# Case Study: Two Helices Against a Mixed Face of RsmD

## The two sequences and the site

The target is RsmD, a bacterial enzyme that methylates guanine 966 of 16S rRNA. The binder is a 63-residue miniprotein. Every structure and every change in binding described here was computed, not measured.

Target sequence: MRIIGGLARGINLKSPPAGDGIKPTMDRVRESVFNTLEPLMGATVVDLFACTGALGLEAASRQADRVAWFEHKRSLCKVIDENIRRVSKSMGDAMPENKLYPADVLMAPKLLSHWTPDIIFADPPYNPNDQQKGSIDLLSDDGIHDWAGDALMIMEQSKRNPLHPNCMGLWKVVRQKVYGNQLVYYLRAN

Starting binder: MTDAERLAELTREGEAAAEEADPEAVRRLKELMRDLPGYKRPQRAIFRLFIRRRVPEGRGNFR

Backbone model:
């Protein structure tokens, strides 16, 4: 996987350890999303469920103002740290203010209370187990809703696991796009 | 033109371009934003206008 556009275009990102079962967002999905979002200068971007950090790093490469990542899994945090270092080396002084939070995504309103997000990426596990947070947990959380304010949330889901109607009590879908077996939802808080 | 006057002019032009949000306005916005390096408050304000127009909350009932 590589950075698609911006100042760090072409930088190769470290993949997750084999056997983690998590696949990164497809290149065509990233390209389409970022074509919608550009220009990103001025944007505060938060990458929830960051995995390899690719979405937040793409935003940084396209000159977002500041970027944060949330990832609970320690092995993935190490991958994100390496990828931040690779992109930072390429961008030098152009690398924006950034921070990785090795924490549960629901801690974002507390840990980033001083940031008003503009763009929130969320790629939760499609079938969360009892120890994982999924789309329902994120979209039903009052803290996330109040912290997000006017932010645009971009959430990837599978066609087999579309957003549950009850998740839309606090959030509304304002755009959606289909890419093969994947759905990308653009959401705003009610 | 002073730096303050230049900044004010670029900010007004950027906000106008952000509100239009069509493909030509996006190209113009990219050019204008390059001229605002280090002026984070105007950049943040312009981005918020742009993204609201690019991906609106939804059309209310208008009469």
């Amino acid at each position: 996987m590589r950075i698609i556009g911006g100042l760090a275009r072409g930088i190769n990102l470290k993949s997750p350890p084999a056997g983690d079962g998590i696949k990164p967002t497809m290149d065509r999905v990233r390209e389409s999303v970022f074509n919608t979002l550009e220009p990103l200068m001025g944007a505060t971007v938060v990458d929830l469920f960051a995995c390899t950090g690719a979405l937040g790093l793409e935003a940084a490469s396209r000159q977002a103002d500041r970027v944060a990542w949330f990832e609970h899994k320690r092995s993935l945090c190490k991958v994100i740290d390496e990828n931040i270092r690779r992109v930072s080396k390429s961008m030098g002084d152009a690398m924006p203010e950034n921070k990785l939070y090795p924490a549960d995504v629901l801690m974002a309103p507390k840990l980033l209370s001083h940031w008003t997000p503009d763009i929130i990426f969320a790629d939760p596990p499609y079938n969360p187990n009892d120890q994982q947070k999924g789309s329902i947990d994120l979209l039903s959380d009052d803290g996330i809703h109040d912290w997000a304010g006017d932010a645009l949330m971009i959430m990837e889901q599978s066609k087999r696991n579309p957003l549950h109607p009850n998740c839309m009590g606090l959030w509304k879908v304002v755009r959606q796009k289909v890419y093969g077996n994947q759905l990308v939802y653009y959401l705003r808080a009610n | 033109m002073t730096d303050a006057e230049r900044l004010a002019e670029l900010t007004r032009e950027g906000e106008a371009a952000a509100e239009e949000a069509d493909p030509e306005a996006v190209r113009r916005l990219k050019e204008l934003m390059r001229d605002l390096p280090g002026y984070k408050r105007p950049q943040r304000a312009i981005f918020r206008l742009f993204i609201r127009r690019r991906v609106p909350e939804g059309r209310g009932n208008f009469r």

The target's site combines a loop, E38 to A43, containing P39, L40 and M41; acidic residues D65, D118 and D150; and a strand region with L152, V174, R175, Y186 and R188. In the starting model, the binder covers it with helices 2 and 3. Helix 2 places K30 beside E38 and P39, and M33 on M41. Helix 3 runs from K40, near D65, through F47, F50 and I51, to V55 near L152 and Y186.

Each mutant below is built on the running best, and replaces it only if predicted to bind better.

## The end of helix 3 and the middle of helix 2

It is the V55->Q mutant whose binding is assessed first, and that binding is predicted to be far weaker than that of the running best. V55 lies near the end of helix 3, packing on the target's L152 and Y186 while its backbone hydrogen-bonds to R188. Q55 yields no reliable model of the complex. A plausible reason is that a polar side chain suits this largely nonpolar contact poorly.

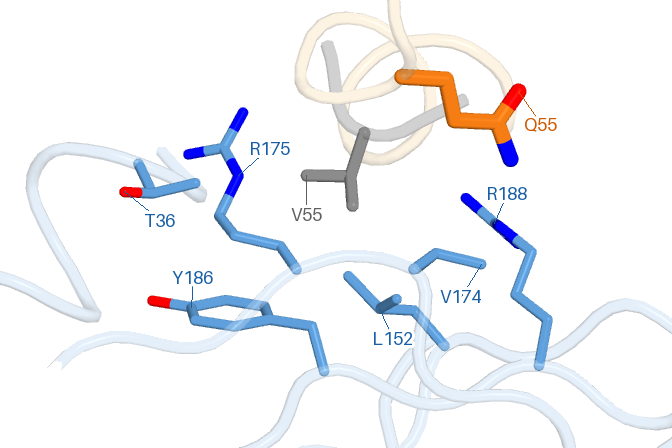
V55->Q beside the target's L152, Y186 and R188, with the old side chain gray, the new one orange and the target blue. These views use one predicted model apiece and draw its polar contacts as dashes; the description keeps to bonds found in a majority of the models.

If M33->Q is introduced, the predicted verdict for binding is a large impairment. M33, on helix 2, packs on the target's M41. The mutant's placement is too uncertain to show what Q33 would touch, but exchanging a nonpolar side chain for a polar one probably weakens that contact.

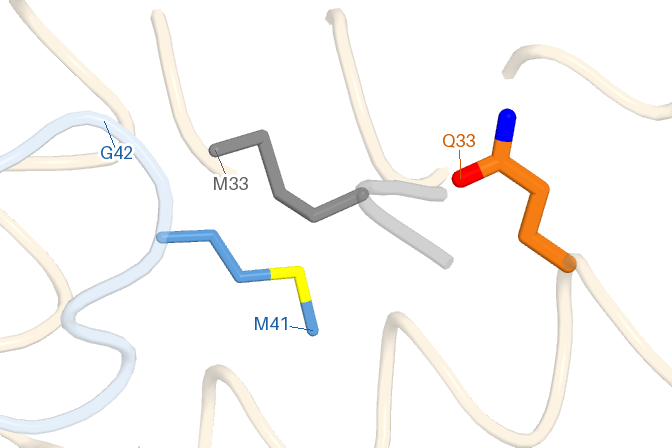
M33->Q near the target's M41 and G42.

With V55->G, the binder is predicted to hold the target far less firmly. The mutation returns to the contact with the target's L152 and Y186, this time removing the side chain altogether. Again no dependable complex emerges. Glycine has nothing to pack there, which may explain the loss.

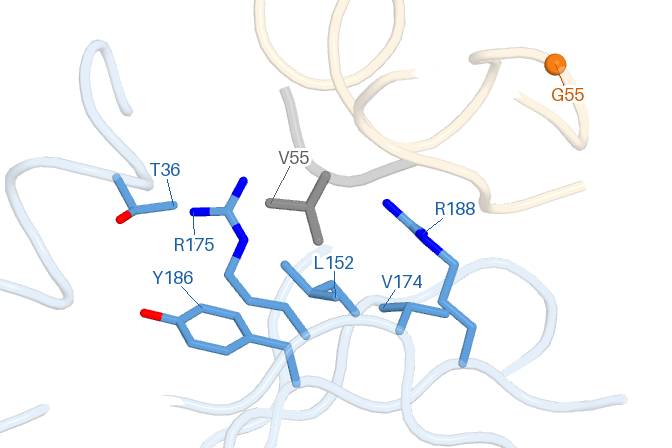
V55->G near the target's L152, Y186 and R188.

## Along helix 3

As long as F47->P, F50->W and E57->V are included together, the binder is predicted to underperform the running best by a wide margin. F47 packs on the target's P39, L40, G42, A43, D118 and I119; F50 covers L37, E38 and P39; E57 sits close to D150, a like charge. The new contacts cannot be read with confidence, and the combination does not reveal which mutation does the harm.

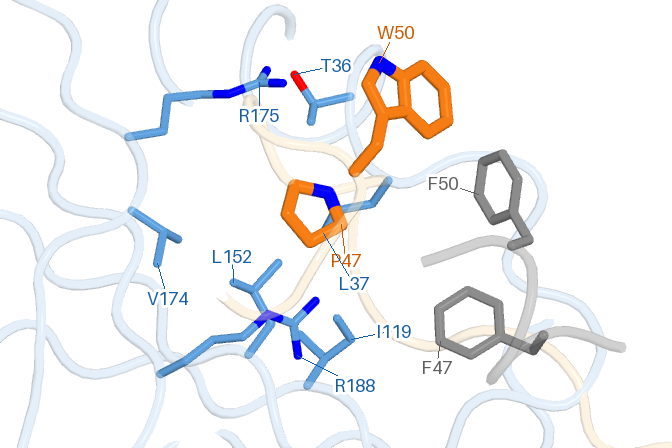
F47->P and F50->W against the target's L37, L152 and I119.

Binding to the target after R54->S: much reduced, by prediction. R54's side chain hydrogen-bonds to the backbone of the target's T36 and packs on the same residue. S54 gives no trustworthy pose. Serine is polar but much shorter, so it may not reach the contacts that arginine makes.

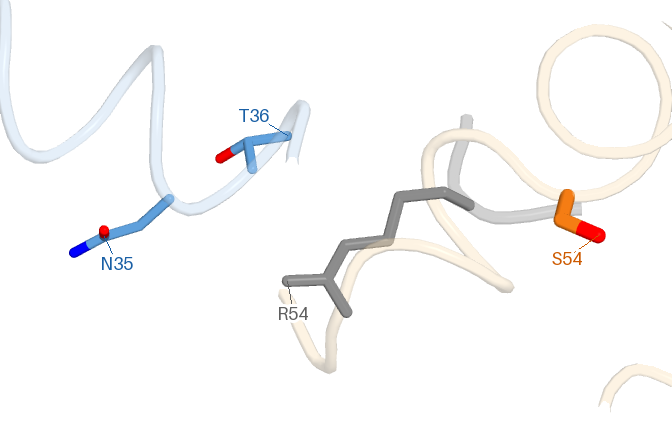
R54->S beside the target's N35 and T36.

The next mutant combines K40->R, R48->V and E57->I, and its predicted binding is far weaker than that of the running best. K40 forms a salt bridge with the target's D65, R48 only grazes D118, and E57 lies near D150. K40->R keeps the positive charge, whereas the other two mutations replace charged side chains with nonpolar ones. The model is too unsure to apportion blame.

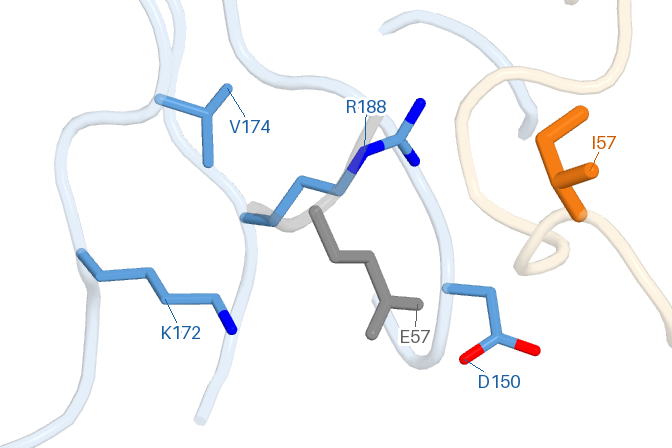
E57->I near the target's D150, V174 and R188.

If E57->Y is introduced alone, the verdict predicted for binding is a large impairment. This is instructive because E57 has no favorable contact to lose: its one noted neighbor is the target's D150, which is also negative. Removing that repulsion might be expected to help. No settled pose is available, and the contacts do not explain the result.

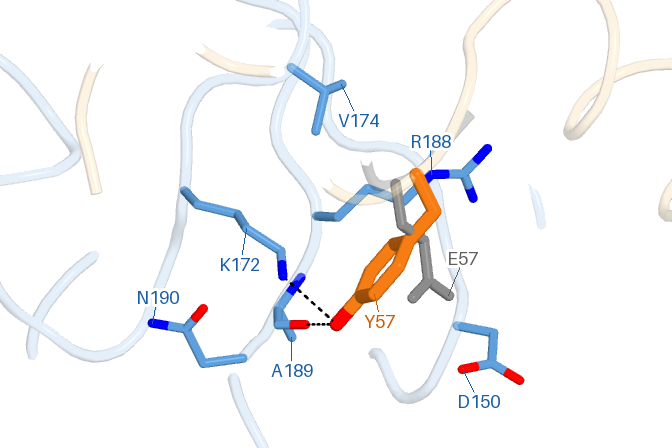
E57->Y near the target's D150, K172 and R188.

With F47->W, the binder is predicted to hold the target far less firmly. F47 touches more target residues than any other binder side chain, reaching from P39 and L40 to D118 and I119. W47 stays aromatic but is bulkier, and the surroundings may not have room for it. The resulting complex is not modelled confidently enough to check.

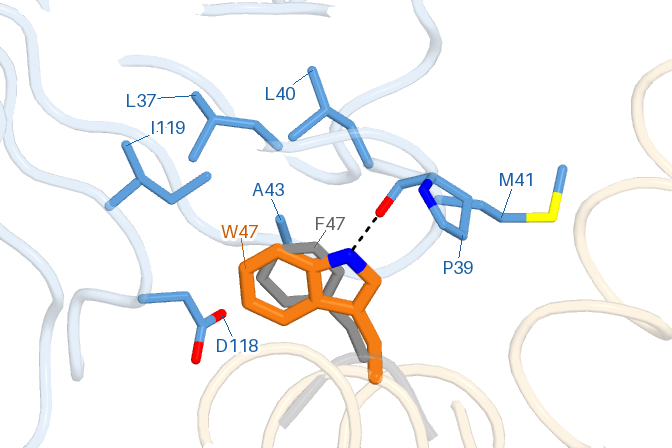
F47->W among the target's P39, L40, A43, D118 and I119.

As long as Q43->L, R48->Y and R52->K are included, the binder is expected to fall far behind the running best. Q43 packs on the target's M41, R48 sits at the edge of D118, and R52 forms a salt bridge with D150. K52 preserves the charge; the other two mutations change polarity or remove charge. With no firm model and three simultaneous mutations, the cause stays open.

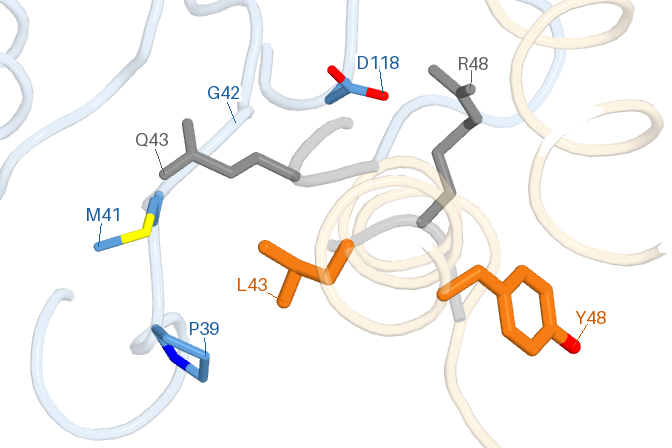
Q43->L and R48->Y near the target's M41, G42 and D118.

## Position 30, and the far end of helix 3

Binding to the target after K30->Y: greatly improved, by prediction, making this mutant the running best. K30 packs on the target's E38 and P39 and forms a salt bridge with E38. Y30 gives these up and packs on M41 instead. Around it, V26 and R27 now pack on P39 and Q43 reaches G42, while L29, M33 and K40 lose packing contacts. An aromatic side chain probably suits nonpolar M41 better than a charged one.

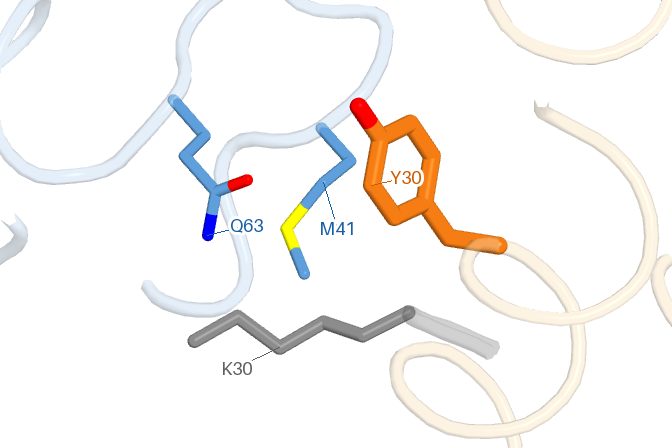
K30->Y near the target's M41 and Q63.

The mutant carrying E9->R, Y30->F and P56->D is next, and its binding is predicted to be stronger than that of the running best, whose place it takes. R9, like E9, has no steady target contact. F30 packs on both P39 and M41, where Y30 had only M41. D56 packs on V174 and R188 and forms a salt bridge with R188, a pairing of opposite charges that may contribute. Elsewhere, R34 hydrogen-bonds to Q63, and R44 exchanges D65 for the backbone of T116 and packing on D118. The mutations' separate shares are unknown.

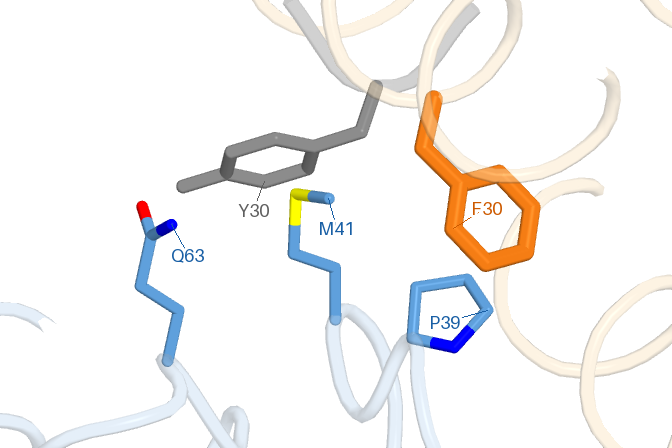
Y30->F near the target's P39, M41 and Q63.

## Both helices around the loop

If P23->L, E31->F and R48->W are introduced, the verdict predicted for binding is a large impairment. P23 only brushes the target's E38 and P39, and E31 packs on M41. R48 is now well engaged, with a salt bridge to D118 and a side-chain hydrogen bond to the backbone of P117. W48 cannot carry that charge, a likely cost, though the mutant has no reliable pose and the three mutations are not separated.

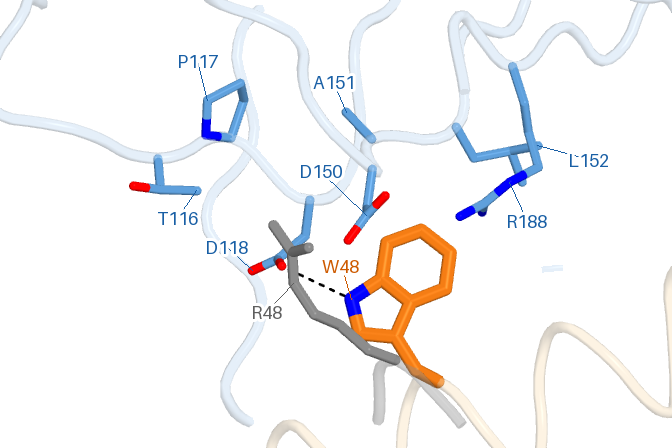
R48->W near the target's P117, D118 and D150.

With R27->K, the binder is predicted to hold the target about as firmly, so the running best stands. R27 packs on the target's P39 and M41 and forms a salt bridge with E38. K27 keeps the packing but not the salt bridge. The retained packing may be enough here.

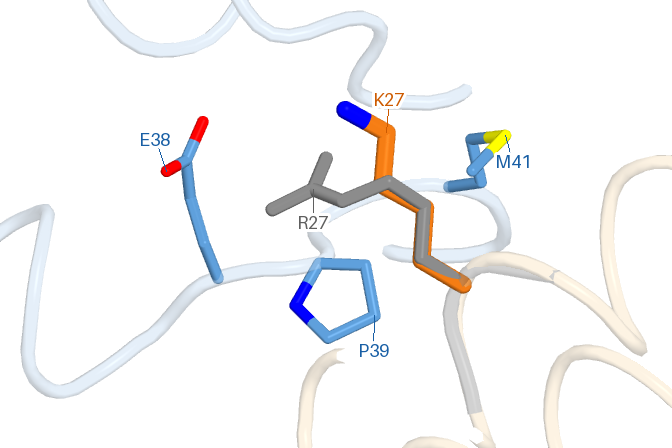
R27->K beside the target's E38, P39 and M41.

## The middle of helix 3

As long as R48->I, F50->W and I51->M are included, the binder is predicted to trail the running best by a wide margin. W50 retains packing on the target's E38 and P39 and adds a hydrogen bond to the backbone of E38. M51 keeps L37 but loses L152, and I48 merely skims D118, without the salt bridge or the bond to P117. The lost charge pairing is a reasonable suspect, but not an isolated one.

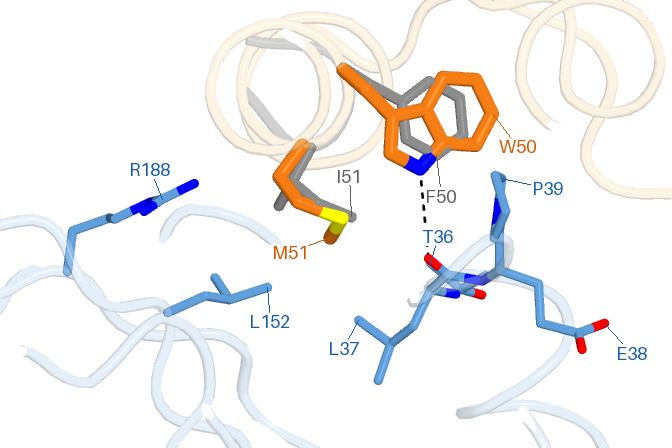
F50->W and I51->M near the target's L37, E38, P39 and L152.

Binding to the target after R48->E, I51->Y and R54->Q: reduced, by prediction. The pose shifts. E48 has no steady contact, and its negative charge is poorly matched to the target's D118. Y51 loses L37 but keeps L152 and hydrogen-bonds to the backbone of D150 and L152. Q54 still bonds to the backbone of T36, but no longer to that of N35. The new bonds evidently do not compensate in the prediction, and no single mutation can be blamed.

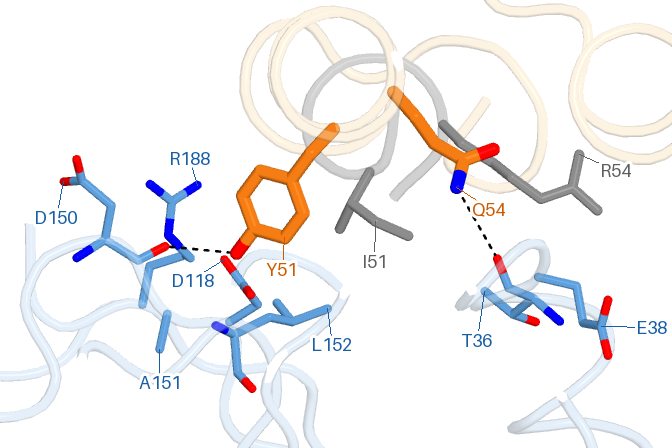
I51->Y and R54->Q near the target's T36, D150 and L152.

It is the F47->L mutant whose binding is assessed here, and that binding is predicted to be on par with that of the running best, which is retained. F47 packs on the target's P39, L40, A43, D118 and I119; L47 packs only on G42 and A43, though I51 picks up I119. Leucine is smaller but still nonpolar, which may be what the position chiefly needs.

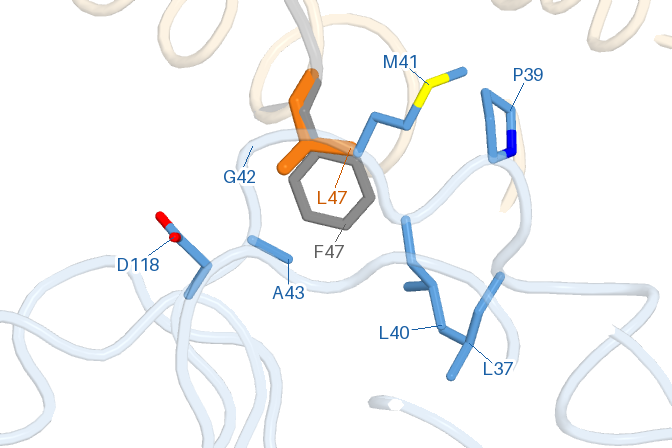
F47->L near the target's P39, L40, G42, A43 and D118.

## The whole interface

The overall best is therefore the mutant with R9, F30 and D56, predicted to bind far more strongly than the starting design.

Final binder: MTDAERLARLTREGEAAAEEADPEAVRRLFELMRDLPGYKRPQRAIFRLFIRRRVDEGRGNFR

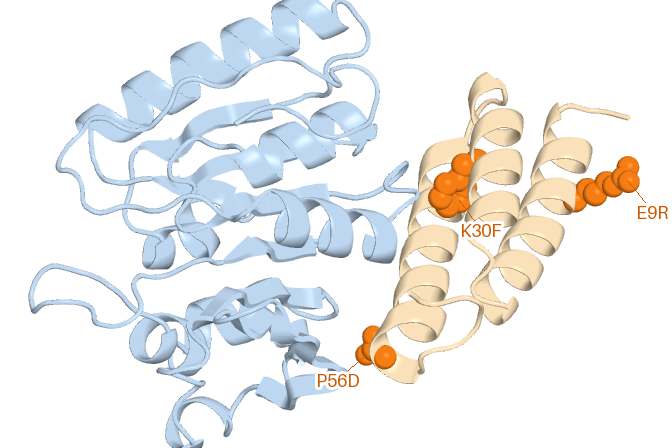
The whole final complex, with the target pale blue, the binder pale orange and the side chains that differ from the start as orange spheres.

## What this target wants from a binder

The predictions favor an aromatic side chain at position 30, facing the target's P39 and M41. The gain from K30->Y is isolated; the further step to phenylalanine is not. At position 27, arginine and lysine serve about equally.

On helix 3, position 47 favors a nonpolar side chain of moderate size: phenylalanine and leucine score alike in prediction, while tryptophan fared badly in the earlier background. Position 55 favors valine over glutamine or glycine, against L152 and Y186. Position 54 favors arginine over serine, reaching the backbone of N35 and T36.

Other lessons are less certain. Every replacement of R48 came in a losing combination, so keeping its positive charge near D118 is prudent but unproven. D56 opposite R188 looks sensible, yet it arrived with other mutations. M33 is best left alone, although its contact with M41 disappears when K30->Y improves the prediction. E57 also tolerates no tested change, for reasons its contacts do not show.

Above all, the predictions advise against polar or missing side chains at the nonpolar contacts of position 55, oversized ones at position 47, and negative charge facing D118.